Side-chain edits in a nanobody designed against CoaBC

The starting design is a 120-residue nanobody that sits with all three CDR loops and part of its framework against helices, strands and loops of its target. That target is the bifunctional phosphopantothenoylcysteine decarboxylase/phosphopantothenate--cysteine ligase CoaBC from Bacteroidota, possibly just one domain of it. All structures and outcomes here come from computed predictions, not from measurements.

Target sequence: MNQESFKGKTVLLTAGPTQEPIDPVRFIGNHSTGKMGYALAECFAQRGATVQLVAGPTNLHAHHANITVTNVTTADEMYAAVLEHADAADILIFAAAVADYKPKVTAEKKIKKSGNELTIELVKNVDIAAALGQRKKPGQFSVGFALETHNENTNAREKLHKKNLDMIVLNSLNDAGAGFRHDTNKITVIEQEATTAFELKPKSEVAQDIVNLIWDRLHG

Starting nanobody: QVQLQESGGGLVQPGGSLRLSCAASGFTFYDYLMSWVRQAPGEGREWVSSISAYRNIPFYAKSVKGRFTIARDNVKNTLYLLMDSLKSDDTAVYYCAKTGNSPDDPIDSWGQGTQVTVSS

A model of the two together, with the target as the first chain:
Amino acid sequence: MNQESFKGKTVLLTAGPTQEPIDPVRFIGNHSTGKMGYALAECFAQRGATVQLVAGPTNLHAHHANITVTNVTTADEMYAAVLEHADAADILIFAAAVADYKPKVTAEKKIKKSGNELTIELVKNVDIAAALGQRKKPGQFSVGFALETHNENTNAREKLHKKNLDMIVLNSLNDAGAGFRHDTNKITVIEQEATTAFELKPKSEVAQDIVNLIWDRLHG
Amino acid sequence: QVQLQESGGGLVQPGGSLRLSCAASGFTFYDYLMSWVRQAPGEGREWVSSISAYRNIPFYAKSVKGRFTIARDNVKNTLYLLMDSLKSDDTAVYYCAKTGNSPDDPIDSWGQGTQVTVSS
């Protein structure tokens, strides 16, 4: 009882990558372990929230009784699972690394190719954060995630408005080579009238910083 | 050109059942998540149910879960909504919808709708 409580609050959270099938054996997806999203889910749950975790493919497991996991594979599946839980949520956190593109057409059998090249036509996937922003209810608090790049830092507040978000968490890219574990993260949180930078920390501590900031905005 | 044609609506008493159909053409139906959305008079659109591409995983709004069943027939390019235990609150125009490929518009195509009226 020493931390500020989220008891009585429902958190809807997306985590992990999506996998967009090319054929039965191959897919397009982002490099993501899901560690940040799972750390957030655990942090909220430990602080008394009910957590609906919509998770793409990962090797991670949720360990708190307050966390319900819905496993999905594609961006479209994640979108529909989010829709199923969105109306009951007080806090929506879009921490998944959703693939920006998917194959326009999937093959029912493994693609065989004659010659030296294979071309796959891609179309954009649903932007889940934007879609939920359009249907956001009064009183809902929403958080987006994005990679820290020159263009993302420059346009972050415009994205807050376009997607109807309360916060965007900018992640730095982890440039550690192969063999390093990606257990740390450095973030900057962008709000309409505030920018908050945090130091490089273990992901569990980054999750605490995000959750504390959200608590402050809901109660301050 | 994407075409979605809903049918199967009608007048039914509370507790009754209806089966809606949506014939789809002009796109690779198999590759898209398909949805039912409804709109009661004077209200905004309310998402009802979706069914995923490929694996046919269904999702339901809380207000209809346990009473409605979404299904798809990828051979006939047809989307279904089986509605049981209908209530007055289910009265609406029901639209078949195709999930879009645009980040700015999550539904890029929908039909003209079919009226469902639940009258006590």
């Amino acid at each position: 009882m020493n931390q500020e409580s989220f008891k009585g609050k429902t958190v809807l959270l997306t985590a992990g990558p999506t996998q967009e099938p090319i054929d039965p054996v191959r897919f397009i997806g982002n490099h993501s372990t899901g560690k940040m999203g799972y750390a957030l889910a655990e942090c909220f749950a430990q602080r008394g929230a009910t957590v609906q975790l919509v998770a793409g493919p990962t090797n991670l497991h949720a360990h708190h009784a307050n966390i319900t996991v819905t496993n999905v594979t594609t961006a479209d599946e994640m979108y529909a699972a989010v829709l199923e839980h969105a109306d009951a949520a007080d806090i929506l956190i879009f921490a998944a690394a959703v693939a920006d593109y998917k194959p326009k057409v999937t093959a029912e059998k493994k693609i065989k190719k004659s010659g030296n090249e294979l071309t796959i036509e891609l179309v954009k996937n649903v932007d889940i954060a934007a879609a939920l922003g359009q249907r956001k209810k009064p009183g809902q608090f929403s958080v987006g995630f994005a990679l820290e790049t020159h263009n993302e830092n420059t346009n972050a507040r415009e994205k807050l408005h376009k997607k109807n978000l309360d916060m965007i968490v900018l992640n730095s890219l982890n440039d550690a080579g192969a063999g390093f574990r990606h257990d740390t993260n450095k973030i900057t949180v962008i709000e309409q009238e505030a920018t908050t930078a945090f130091e490089l920390k273990p992901k569990s501590e980054v999750a605490q910083d995000i959750v504390n900031l959200i608590w402050d905005r809901l109660h301050g | 050109q994407v075409q979605l044609q809903e049918s199967g609506g009608g007048l039914v008493q509370p507790g009754g059942s209806l089966r809606l159909s949506c014939a789809a053409s002009g796109f690779t139906f198999y590759d898209y998540l398909m949805s039912w959305v409804r709109q009661a008079p004077g209200e905004g659109r309310e998402w009802v149910s979706s069914i995923s591409a490929y694996r046919n995983i269904p999702f339901y709004a809380k207000s209809v879960k346990g009473r409605f069943t979404i299904a798809r027939d990828n051979v006939k390019n047809t989307l279904y909504l089986l509605m049981d235990s209908l209530k007055s609150d289910d009265t609406a125009v029901y639209y078949c919808a195709k999930t879009g490929n645009s980040p700015d518009d999550p539904i890029d195509s929908w039909g003209q709708g079919t009226q469902v009226t639940v009258s006590s």

Numbering runs sequentially along each chain, with no antibody scheme. In CDR1, Asp31 meets target Val105 and Thr106, and Leu33 rests on target Asp76. In CDR2, Tyr54 lies against target Pro21 and Thr106, Arg55 forms a salt bridge with target Glu77, and Phe59 covers a helical face made of target Glu77, Ala80, Ala81 and Glu84. Framework residues Trp47, Tyr60 and Lys65 gather around that same Glu84. CDR3 reaches target Val123, Lys124, Asp127, Ala131 and Gln134. This design is the first reference, meaning the best so far, on which each new design is built and against which it is judged.

The first design puts glutamate in place of Pro106 in CDR3, and predicted binding is greatly reduced. The proline rests on target Ala131, whereas the variant cannot be placed reliably on the target. A flexible, charged side chain probably suits this largely nonpolar spot poorly.

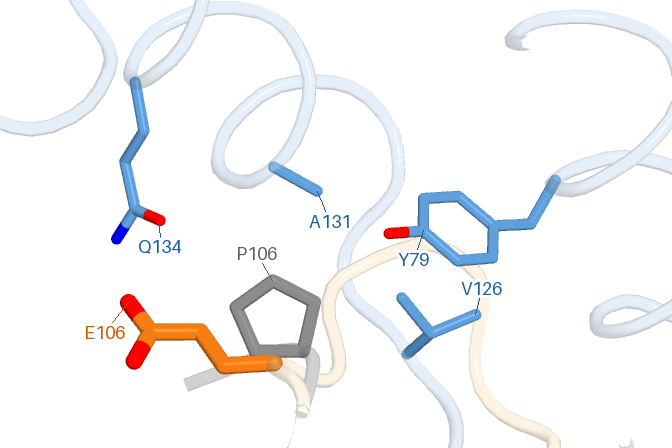
Glutamate (orange) in place of Pro106 (gray), overlaid on the reference pose, with target Tyr79, Val126, Ala131 and Gln134 in blue. Here and below, any dashes link polar atoms that lie close in one sampled model; some don't hold up in repeat predictions, and the text doesn't count them.

Glycine in place of Pro106 is predicted to impair binding. Glycine only grazes target Tyr79, Val126 and Ala131, and neighbouring CDR3 residues lose contacts with target Val123, Asp127 and Gln134. The proline ring may both fill space and hold the loop in shape.

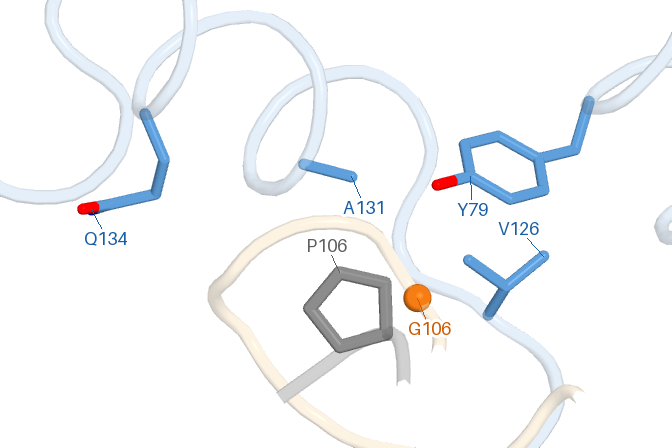
Glycine in place of Pro106, beside target Tyr79, Val126, Ala131 and Gln134.

Lysine in place of Thr99 in CDR3 is predicted to be very harmful. The threonine just brushes target Asp76, and with lysine no dependable complex emerges. Although a nearby acid might seem inviting, a long, charged side chain may be hard to bury here.

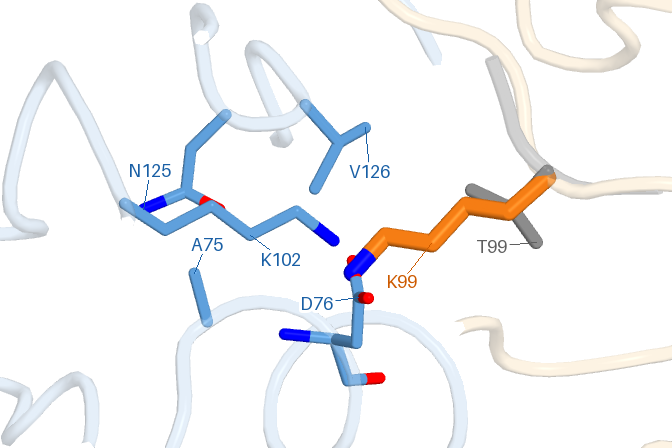
Lysine in place of Thr99, overlaid on the reference pose near target Asp76, Lys102 and Val126.

With valine in place of Phe59 and histidine in place of Asn101, predicted binding is sharply reduced. In the reference, Phe59 covers the target helix and Asn101 touches target Val123; the variant's position is uncertain. Losing the broad ring is a plausible cause, but the two edits cannot be separated.

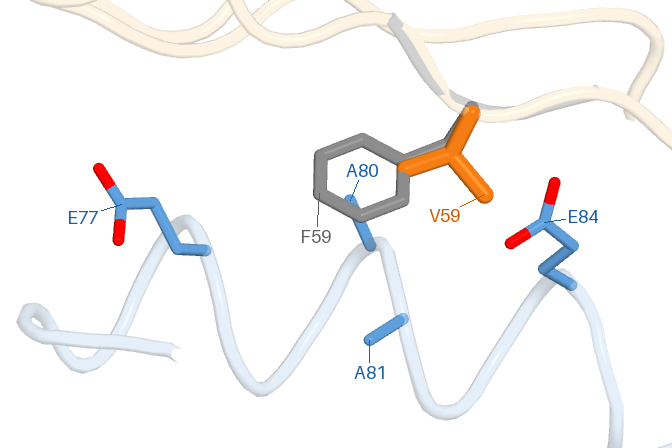
Valine in place of Phe59, overlaid on the reference pose against target Glu77, Ala80, Ala81 and Glu84.

Asparagine in place of Leu33, together with serine in place of Phe59, is predicted to impair binding severely. Hydrophobic side chains that lie on target Asp76 and the adjoining helical face both become polar, and no convincing arrangement is found. Either loss could be responsible.

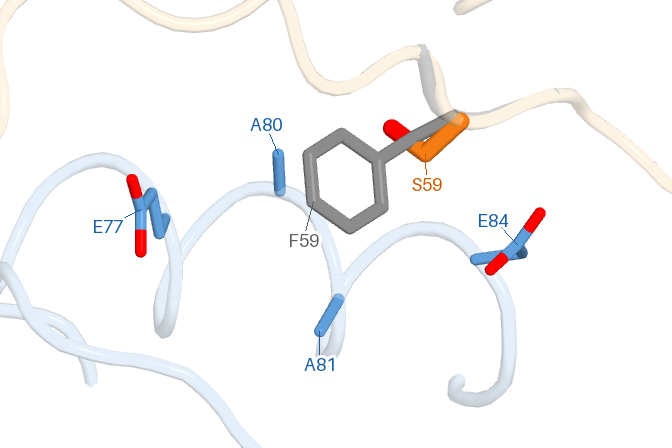
Serine in place of Phe59, overlaid on the reference pose against target Glu77, Ala80, Ala81 and Glu84.

Serine in place of Asp31 is predicted to improve binding. The aspartate touches target Val105 and hydrogen-bonds to Thr106, while serine bonds to that threonine's backbone. Binder Tyr30 gains contact with target Glu108, though some contacts with target Glu84 and Asp127 lapse. A small, neutral hydroxyl seems to fit this target loop better. This design becomes the reference.

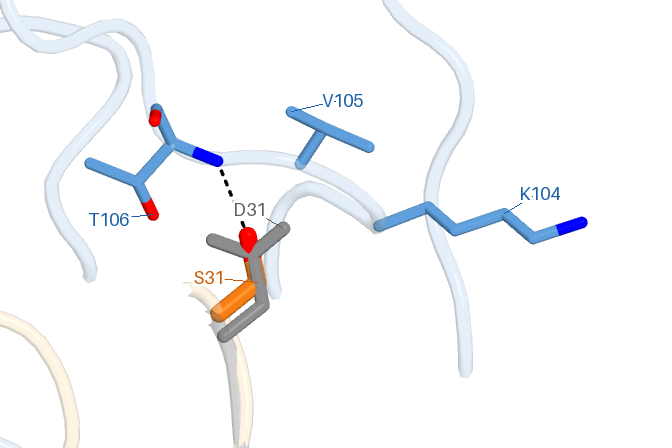
Serine in place of Asp31, beside target Lys104, Val105 and Thr106.

Arginine in place of Ser31 is predicted to be very harmful. It leans on target Val105 but gives up the hydrogen bond to the Thr106 backbone, which suggests that a close polar fit matters more here than reach.

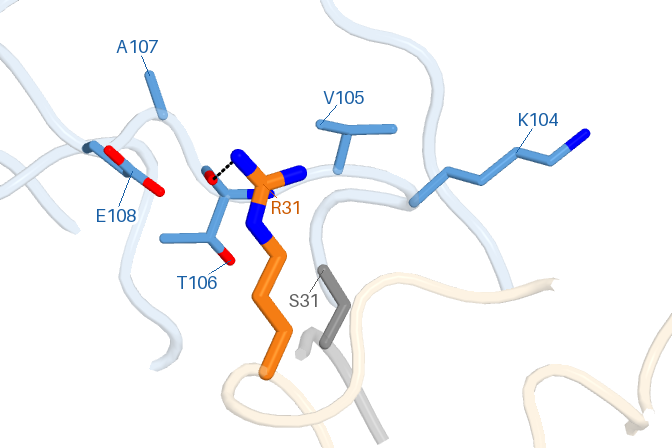
Arginine in place of Ser31, along target Lys104 through Glu108.

With proline in place of Ile57 in CDR2 and alanine in place of Pro106, predicted binding is much reduced. Binder position 57 loses its faint contact with target Glu77. Pro106, which in this reference meets target Tyr79, Val126 and Ala131, gives way to an alanine that keeps only Tyr79. Binder Arg55 also loses its bonds to target Thr73 and Glu77, although binder Leu33 and Asn56 pick up that glutamate. Either loop could account for the result.

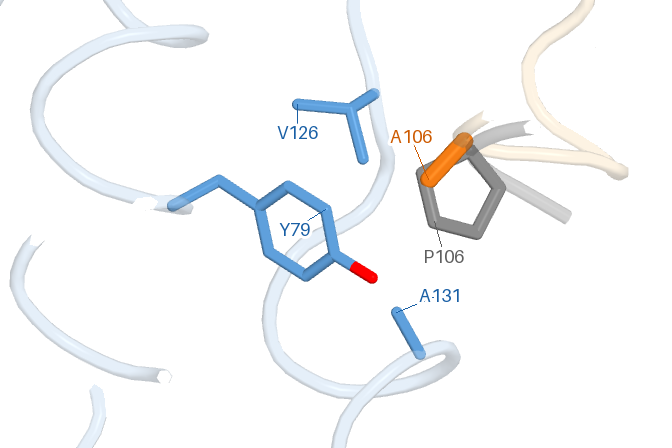
Alanine in place of Pro106, beside target Tyr79, Val126 and Ala131.

Proline in place of Leu33 is predicted to impair binding greatly. The leucine rests on target Asp76, and the variant has no reliable placement. Proline is shorter and lacks a backbone NH, so it may disturb both the packing and the base of CDR1.

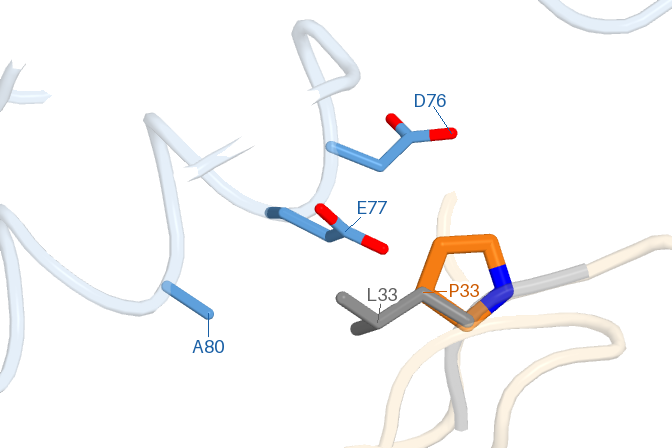
Proline in place of Leu33, overlaid on the reference pose near target Asp76, Glu77 and Ala80.

Tryptophan in place of Asp104 in CDR3 leaves predicted binding essentially unchanged. The aspartate hardly reaches target Gln134, whereas tryptophan makes a backbone hydrogen bond to it and lies against target Ala130, Lys162 and Lys163. The contacts do not explain the lack of gain, and the edit is not kept.

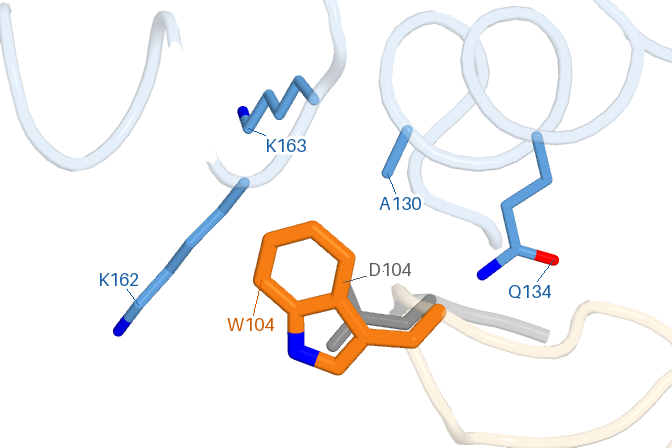
Tryptophan in place of Asp104, among target Ala130, Gln134, Lys162 and Lys163.

Arginine in place of Ile57, paired with leucine in place of Thr99, is predicted to be helpful. Both old residues only skim the target. Now the arginine hydrogen-bonds to the backbone of target Asn71, and the leucine settles against target Asp76 and Tyr79. The nanobody shifts, bringing its Tyr54 onto target Thr74 and its Pro103 off target Lys124. Longer polar reach and added nonpolar bulk may each contribute, and both edits pass into the new reference.

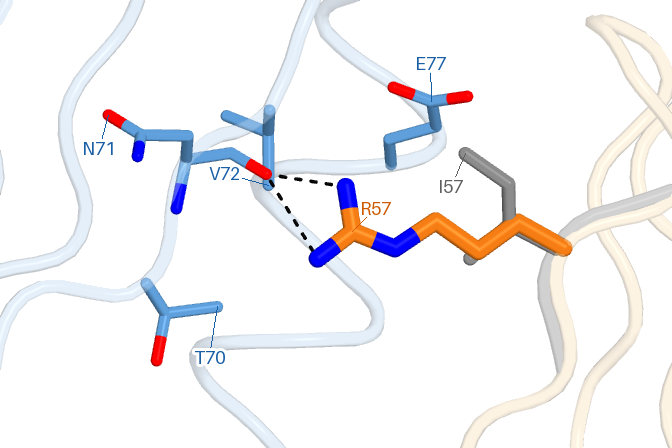
Arginine in place of Ile57, near target Thr70, Asn71, Val72 and Glu77.

Leucine in place of Tyr54 is predicted to be harmless, with no clear benefit. Contacts with target Pro21, Thr73 and Thr74 are exchanged for ones with Thr73 and Glu77, apparently an even trade. The reference keeps its tyrosine.

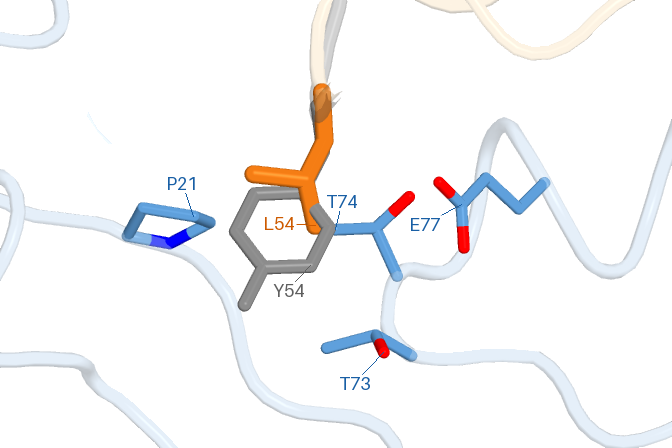
Leucine in place of Tyr54, near target Pro21, Thr73, Thr74 and Glu77.

With phenylalanine in place of Ile107 in CDR3, predicted binding is improved. Isoleucine makes no lasting contact, but the ring reaches target Tyr79. Binder Leu99 also gains target Val126, and binder Asn101 gains target Lys124. The phenylalanine plausibly extends a hydrophobic cluster around the target tyrosine, and this design becomes the reference.

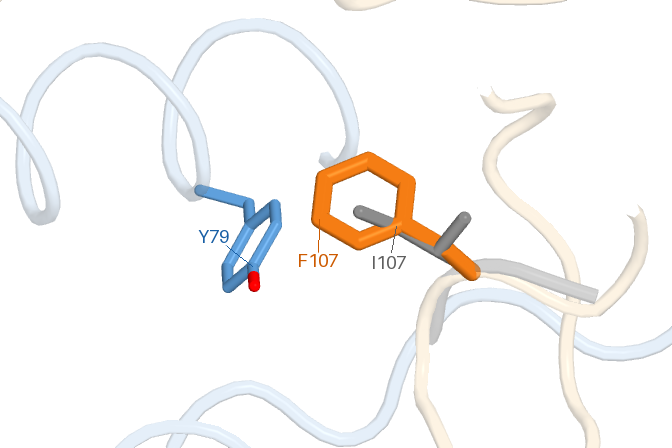
Phenylalanine in place of Ile107, beside target Tyr79.

Asparagine in place of Leu33, this time alone, is predicted to be very harmful. It still touches target Asp76 and even adds a hydrogen bond to its backbone, while binder Tyr54 gains target Glu77. These contacts do not account for the loss; perhaps burying a polar amide costs more than the bond repays.

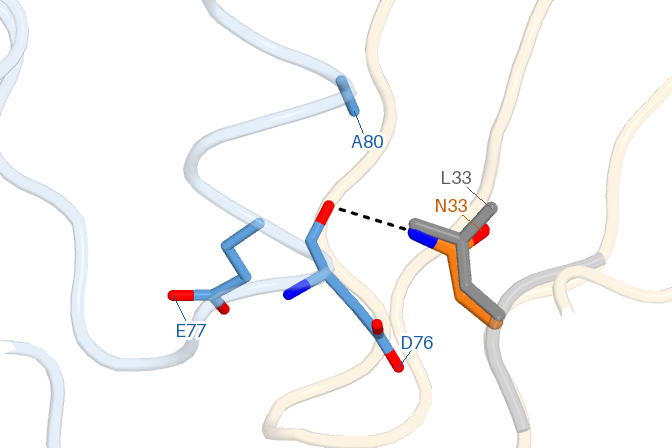
Asparagine in place of Leu33, near target Asp76, Glu77 and Ala80.

Isoleucine in place of Phe59 is predicted to impair binding severely. The ring spans target Glu77, Ala80, Ala81 and Glu84, and without it no trustworthy complex is modelled. Hydrophobicity alone seems insufficient: the small alanines probably leave a shallow surface that a flat ring covers better than a branched chain.

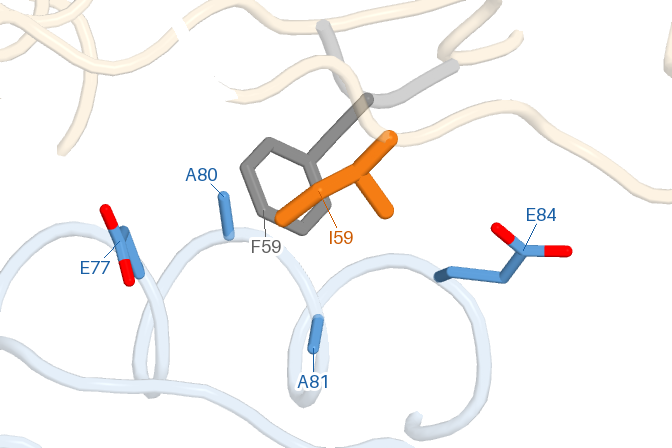
Isoleucine in place of Phe59, with target Glu77, Ala80, Ala81 and Glu84.

With tryptophan in place of Ser31 and arginine in place of Leu33, predicted binding is greatly reduced. The serine hydrogen-bonds to target Thr106 and the leucine sits on target Asp76, but their replacements leave the nanobody without a settled position. Either larger side chain could crowd the interface.

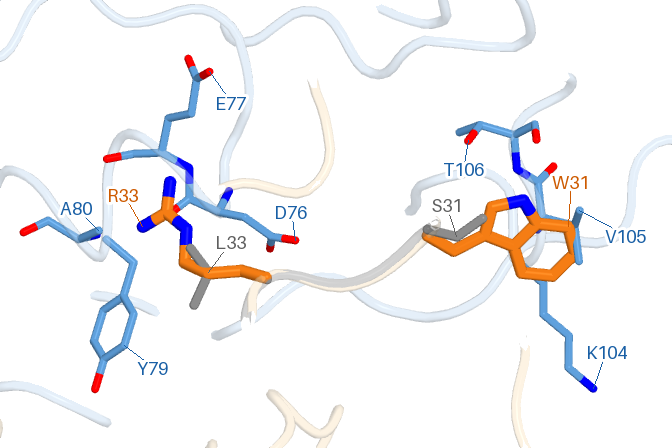
Tryptophan in place of Ser31 and arginine in place of Leu33, overlaid on the reference pose near target Asp76, Tyr79, Val105 and Thr106.

Valine in place of Ser52 in CDR2 leaves predicted binding about the same. Where serine only brushes target Glu77, valine presses on both Asp76 and Glu77. However, binder Leu99 loses target Asp76 and binder Phe107 loses target Tyr79, so the changes may cancel. Serine stays.

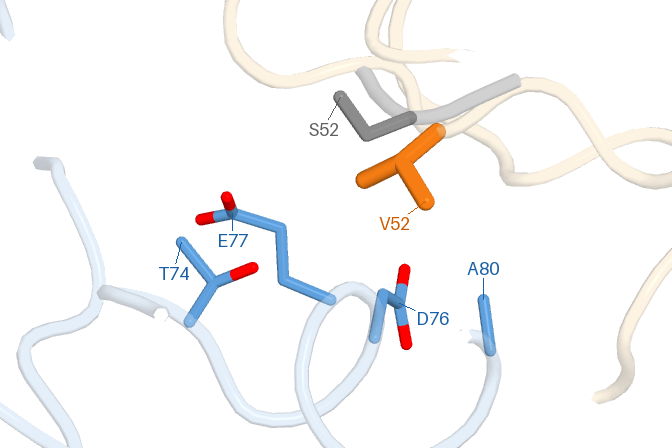
Valine in place of Ser52, near target Thr74, Asp76, Glu77 and Ala80.

The best design overall carries serine in place of Asp31, arginine in place of Ile57, leucine in place of Thr99 and phenylalanine in place of Ile107. Its predicted binding is greatly improved over the start, and its interface is modelled with confidence.

Final nanobody: QVQLQESGGGLVQPGGSLRLSCAASGFTFYSYLMSWVRQAPGEGREWVSSISAYRNRPFYAKSVKGRFTIARDNVKNTLYLLMDSLKSDDTAVYYCAKLGNSPDDPFDSWGQGTQVTVSS

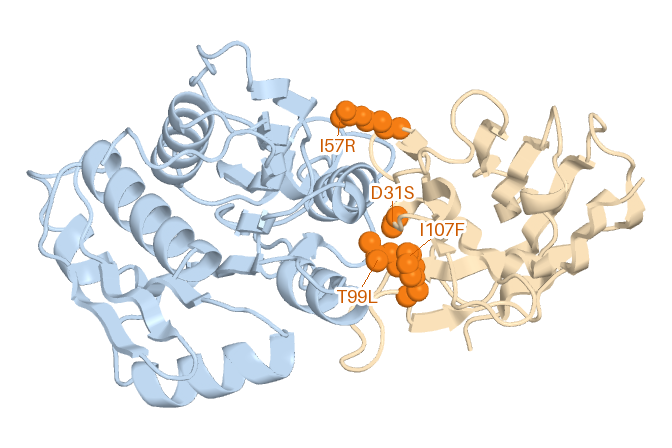
The whole final complex, with the target pale blue, the binder pale orange and the side chains that differ from the start as orange spheres.

Against this target, the predictions favor hydrophobic cover for the helix running from Asp76 to Glu84. The binder supplies it with leucine at 33, a flat aromatic ring at 59 and framework Trp47, while its Leu99, Pro106 and Phe107 cluster around target Tyr79. They also favor hydrogen bonds to the target backbone, from a small serine at 31 to Thr106 and possibly from arginine at 57 to Asn71, although binder Arg57 and Leu99 are supported only as a pair.

On the binder, the predictions disfavor asparagine or proline at 33, losing the ring at 59, arginine at 31, lysine at 99 and replacing the proline at 106. Positions 52, 54 and 104 tolerate the edits tried without gaining from them, so an added contact is not in itself a sign of better predicted binding.